Researcher: A lysine on a target loop stands beside a stretch of largely hydrophobic strands. That is our site, on a DUF3996 domain-containing protein from an Ignavibacteriales bacterium.

The target sequence: MVLTITTYSQARKEWGFGISIGDPTGLTAKYNVNQINAWNFNLGSSYFGGLRIGADYLWHFNAFNSRYVAMHAGFGGVLGFGTGKSFFYKDRGDLFYIRDRGVGVAVRGIVGIDFYPGSSPFEIYFELGPLLGFIPKTGGALDLALGFRFYP

The starting minibinder, 67 residues long: HRYELYQQLRAEQDKVEARQAELSRQLIDAIFSGASDEELNRLARELIQVEMENIKLEIMLIIVANQ

Structure prediction before any mutation:
């Protein structure tokens, strides 16, 4: 039997909500446009702002020939406000932090792996995000996060 | 102008960030140990609440710092 119905009935409704741990650390919401594409939204903190807001557009791939594991890739925009707080870079002050009252603007790429436990409404993901900032100054950095979402 | 308020909010945020770190560690451990759906949901919901409080404090700190 083709597994299309099983995958859809288990996967999730349109919206998933959860948390991210790492850079960025905070809240995540994911809107599944279809089986392949989704919008992801982040609100939290990172090295790129003590308050960080992000939006990403994602494509999902069945890279492992599995219903329980997918990969995703995409790109997004990032706004950062205030002095950065890094999960990974706490002792490094030389990353391009937004200082004091500053605002930062960046873009990022995203590559990640998604795990969908079979009977659960949960999504667990790992993401790598090369980030290119251009306000307050040009520079590069790397996001790394573990996330957990549920689909009510 | 409101230095004492800033320091008070920062101190409260330190407490929230400590609980955030502990819950994050617990959730990571639970994921890799194969904890039940109920335990994962409980940890995730607690962490969501702590993250929401941390974001609220950060917004307040940014506002106070820009007075």

Modeller: The binder lays two helices across those strands, and its Q13, E17 and E58 meet that lysine, the target's K85. All structures here are computed, so read every effect on binding as a prediction, not a measurement.

Researcher: The binder's I28, in helix 1, rests against target I21 and L146. True or false: with I28A, predicted binding falls below that of the starting design.

Modeller: True, far below. The variant has no reliable bound pose. Alanine probably leaves too little side chain to cover that hydrophobic patch.

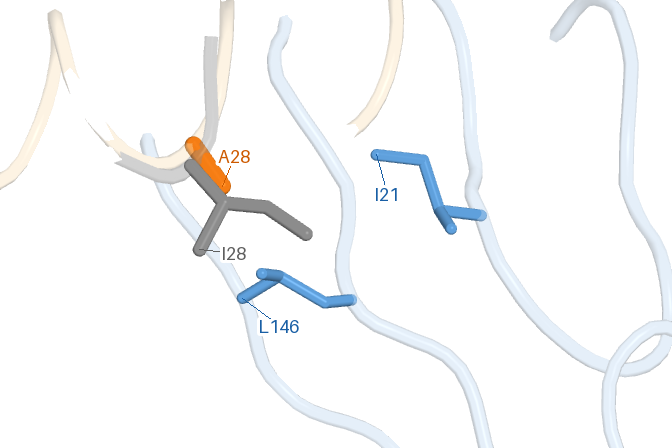
I28A beside target I21 and L146, with the old side chain gray, the new one orange and target residues blue. Throughout, dashed lines are the polar contacts of just the one model drawn; the text counts only contacts that most of the models share.

Researcher: In helix 2, D37 hydrogen-bonds to target S120 and touches F122, while E58 contacts target G50 and L51 and salt-bridges K85. If we introduce D37R/E58P, should we expect improvement?

Modeller: No, expect a large decline. The binder cannot be placed with confidence. Proline may disrupt the helix, but its effect cannot be separated from the charge reversal at 37.

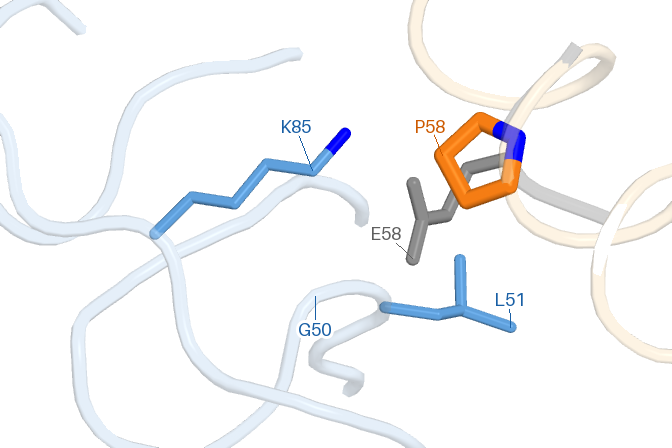
E58P, laid onto the earlier design's pose, with target G50, L51 and K85.

Researcher: R10, in helix 1, sits near the like charge of target K85. If the running best acquires R10K, which way does binding move?

Modeller: Upward, by prediction, and R10K is carried forward. The new lysine is still a positive charge near K85, so the contacts do not explain the gain.

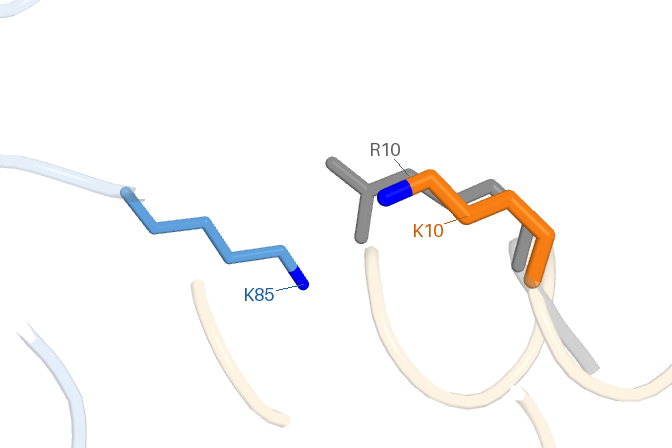
R10K with target K85.

Researcher: The binder's L40 leans on target F148, and E58 meets target G50, L51 and K85. True or false: L40I/E58N binds less well than the running best.

Modeller: True, it is predicted to bind far less well. I40 still reaches F148, while N58 trades the glutamate's contacts for a hydrogen bond to the G50 backbone. Binder L27 loses target I19, and binder E51 loses target L27. The packing seems to shift, and either replacement could be responsible.

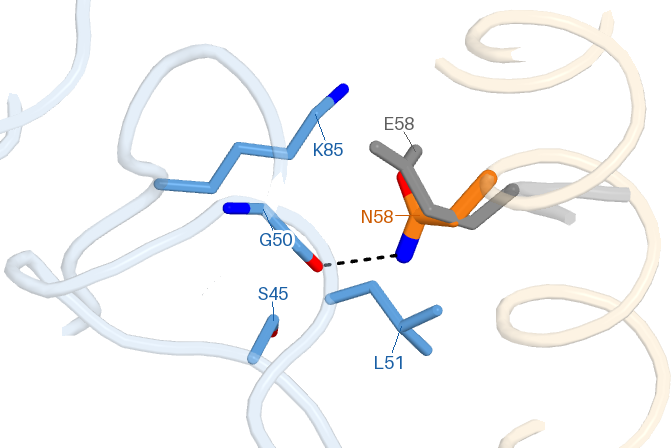
E58N with target S45, G50, L51 and K85.

Researcher: Q20, in helix 1, only grazes target T25. Should we expect Q20E to improve the binder?

Modeller: No, expect no meaningful change. Glutamate grazes T25 too, probably too lightly for its charge to matter. Q20 stays.

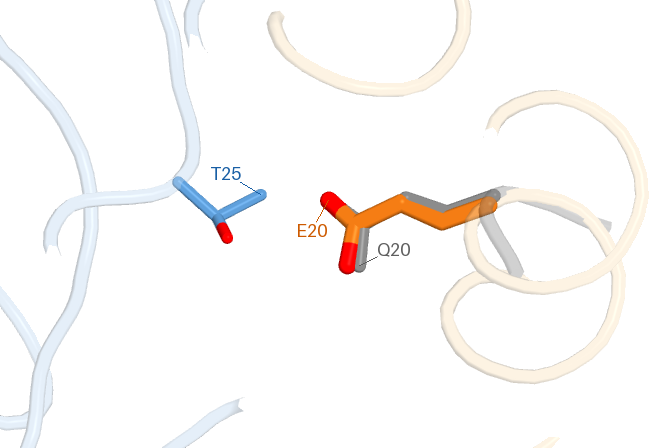
Q20E with target T25.

Researcher: L47, in helix 2, lies against target I19 and I21. Supposing the running best acquires L47I, where does binding go?

Modeller: Sharply downward, the prediction says. I47 keeps I19 but loses I21, and further along, binder I55 and I59 lose target G44 and L51 respectively. Isoleucine is just as hydrophobic but branches nearer the backbone, which suggests that shape matters here.

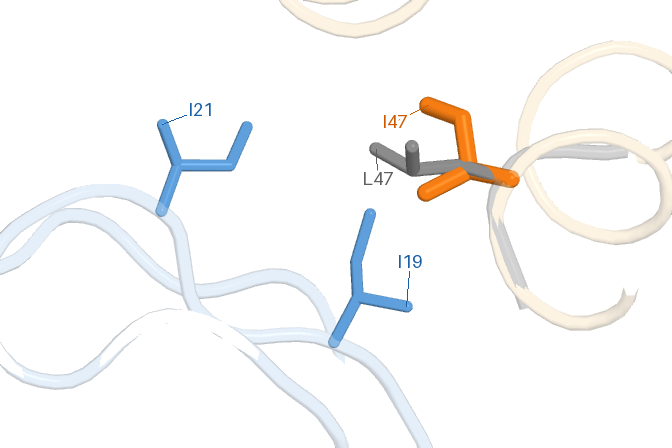
L47I with target I19 and I21.

Researcher: R45, in helix 2, contacts target F150. True or false: with R45M, the binder no longer matches the running best.

Modeller: False; modelled binding is about the same, and R45 stays. Methionine also lies against F150, perhaps doing what the nonpolar stem of arginine does.

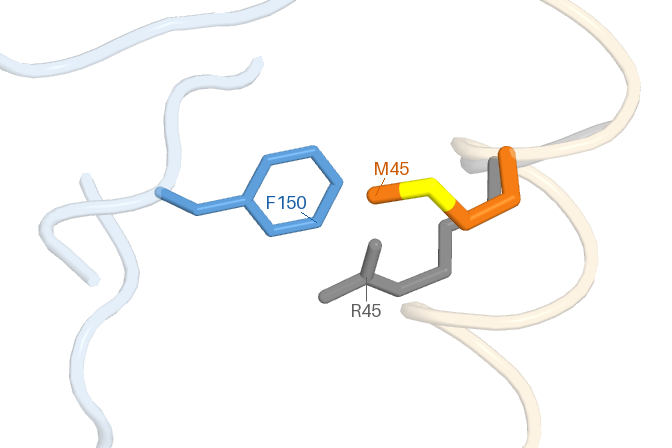
R45M with target F150.

Researcher: Binder L40 touches target F148, and L47 spans target I19 and I21. Would L40V/L47N be an improvement?

Modeller: No, expect a steep decline. V40 retains F148, but N47 reaches only I19. As with isoleucine, losing I21 may contribute, though the smaller side chain at 40 could also be costly.

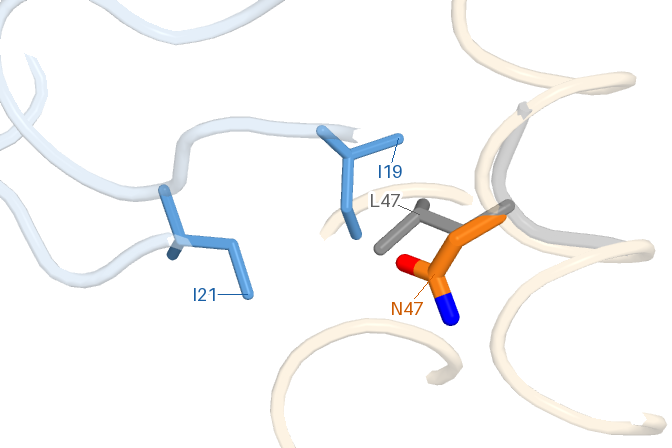
L47N with target I19 and I21.

Researcher: N41, in helix 2, sits against target F122. Which direction would binding take with N41M?

Modeller: Upward, according to the prediction, so N41M joins R10K in the running best. M41 keeps F122 and adds target F150. A longer, flexible, nonpolar side chain probably suits these aromatic rings better than a short amide.

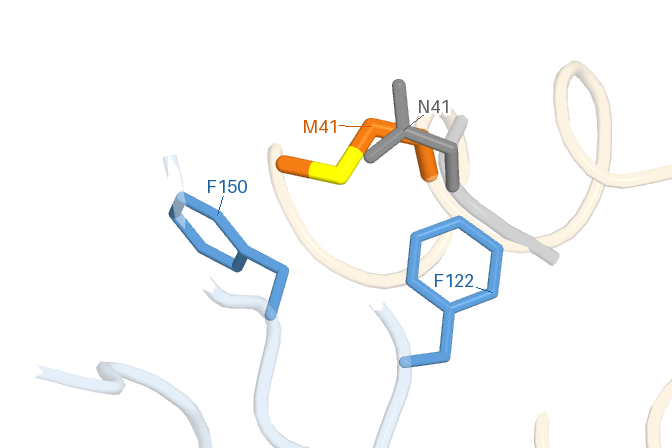
N41M with target F122 and F150.

Researcher: Binder E17 salt-bridges target K85, and I55 nestles against target L27, L43 and G44. True or false: E17D/I55L weakens binding.

Modeller: True, and the predicted loss is large. Both new residues keep those partners, and binder N54 gains hydrogen bonds to target S45 and K85. However, binder K10 is no longer near K85, Q13 loses its hydrogen bond there, and E58 loses target L51. That rearrangement may be the cost, but neither replacement is isolated.

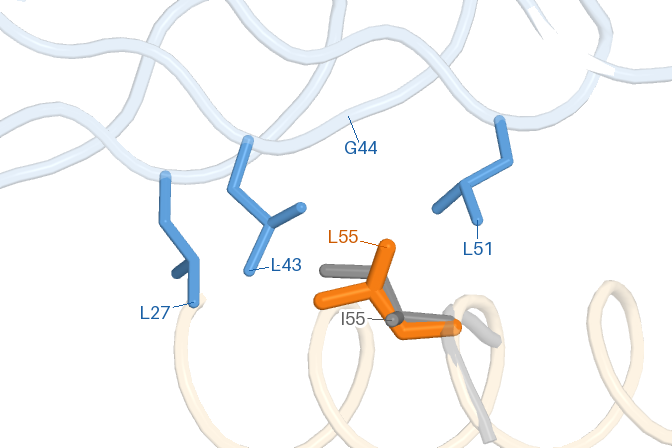
I55L with target L27, L43, G44 and L51.

Researcher: Binder Q20 still just brushes target T25. If we introduce Q20E with M41 now present, should we expect a gain?

Modeller: No, expect essentially the same binding. The contact remains marginal with glutamate, and the replacement is not kept.

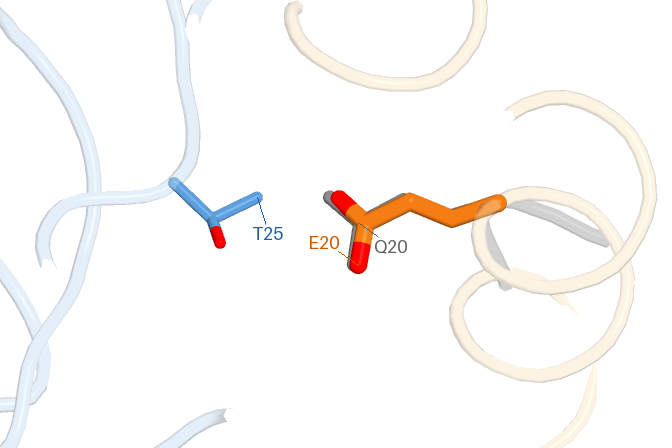
Q20E beside target T25.

Researcher: Binder E58 meets target G50, L51 and K85, while I62 covers target F81 and G82. Where would E58D/I62T take binding?

Modeller: Far downward, by prediction. D58 keeps the salt bridge but loses the packing, and T62 makes no lasting contact. Binder Q13 and K10 also part from K85. Both new side chains are smaller, so lost coverage is a plausible cause, with the share of each unknown.

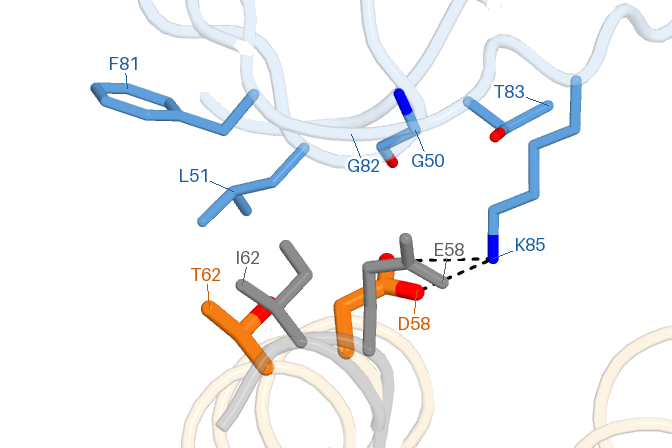
E58D/I62T with target G50, L51, F81, G82 and K85.

Researcher: I31, in helix 1, touches target I124. True or false: I31Y falls short of the running best.

Modeller: True, its computed binding is much weaker. Tyrosine keeps I124 and adds target P117 and F148, yet binder L27, D37 and L40 lose their packing with target I19, F122 and F148 respectively. The bulky ring seems to make room at its neighbours' expense.

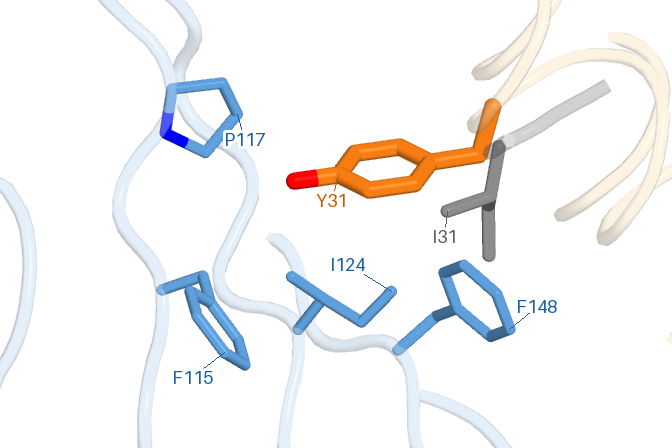
I31Y with target F115, P117, I124 and F148.

Researcher: Binder Q13 hydrogen-bonds to target K85, and I48 rests on target I19 and L27. Should we expect Q13E/I48L to help?

Modeller: No, expect a decline. E13 salt-bridges K85, which also gains contacts with binder E17 and N54 and is no longer near K10. But binder L48 and E51 lose target L27, and target I19 exchanges binder L27 for E51. Poorer strand packing may outweigh the new polar contacts, although the replacements cannot be judged separately.

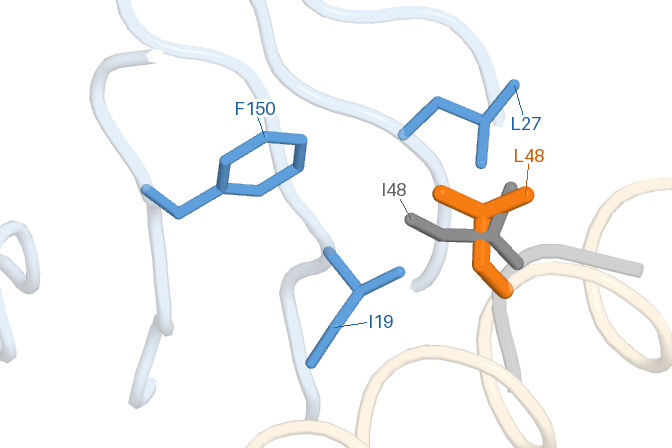
I48L with target I19, L27 and F150.

Researcher: Binder E51 lies over target G26 and L27, and E58 contacts target G50, L51 and K85. If the running best acquires E51M/E58A, which way does binding move?

Modeller: Probably nowhere; the prediction stays flat, and neither is kept. M51 adds target I19, while A58 merely skims G50. Binder E17 gains packing with K85, and A65 with target R101. Gains may offset losses, and the salt bridge from 58 appears dispensable in this combination.

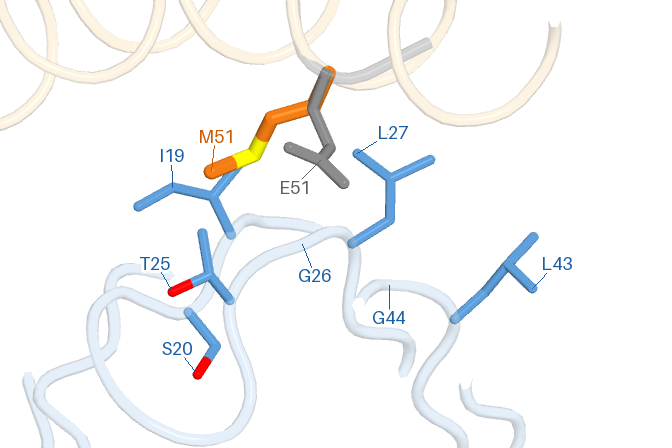
E51M with nearby target residues, including I19, G26 and L27.

Researcher: H1, at the binder's tip, has no stable target contact, and I59 in helix 2 now only brushes target L51. True or false: H1D/I59M binds less well than the running best.

Modeller: False; it is predicted to bind better, and both replacements are kept. M59 settles against L51, while D1 still has no steady partner. Methionine's reach is a plausible reason, but an effect of D1 cannot be excluded.

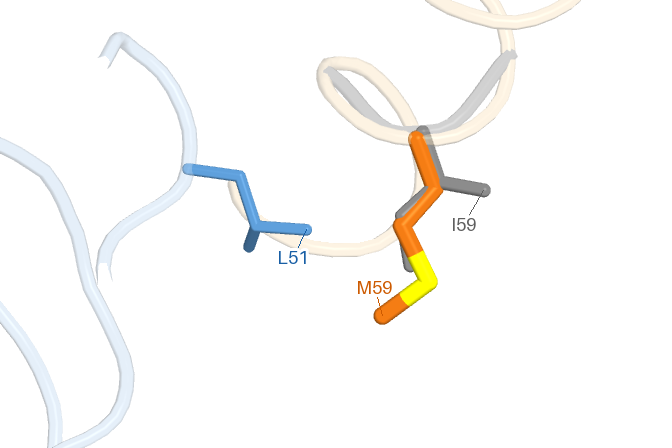
I59M with target L51.

Researcher: Which design is best overall?

Modeller: The one carrying H1D/R10K/N41M/I59M. It is predicted to bind far better than the start, with a confidently modelled interface.

Its sequence: DRYELYQQLKAEQDKVEARQAELSRQLIDAIFSGASDEELMRLARELIQVEMENIKLEMMLIIVANQ

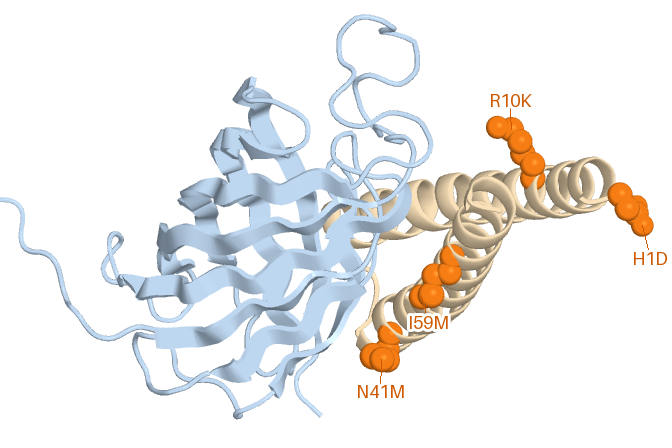
The whole final complex, with the target pale blue, the binder pale orange and the side chains that differ from the start as orange spheres.

Researcher: What does this target want from a binder?

Modeller: The predictions favor closely fitted nonpolar side chains along the strands. Binder L27, I28, L47 and I48 cover the area around target I19 and I21. Binder I31, L40, M41 and A44 cover the patch formed by target F122, I124, F148 and F150. Binder I55, M59 and I62 continue across target L43, L51 and F81. On the loops, binder Q13, E17 and E58 offer polar or acidic partners to target K85, and D37 to target S120.

They favor methionine where it extends a contact, most clearly at binder position 41 and possibly at 59, and lysine over arginine at 10, for no evident reason. They disfavor alanine at 28, tyrosine at 31 and even isoleucine for leucine at 47. With less certainty, since the replacements come in pairs, they argue against proline at 58 or shortening 58 and 62 together. Overall, they favor adding contact while leaving the neighbouring packing intact.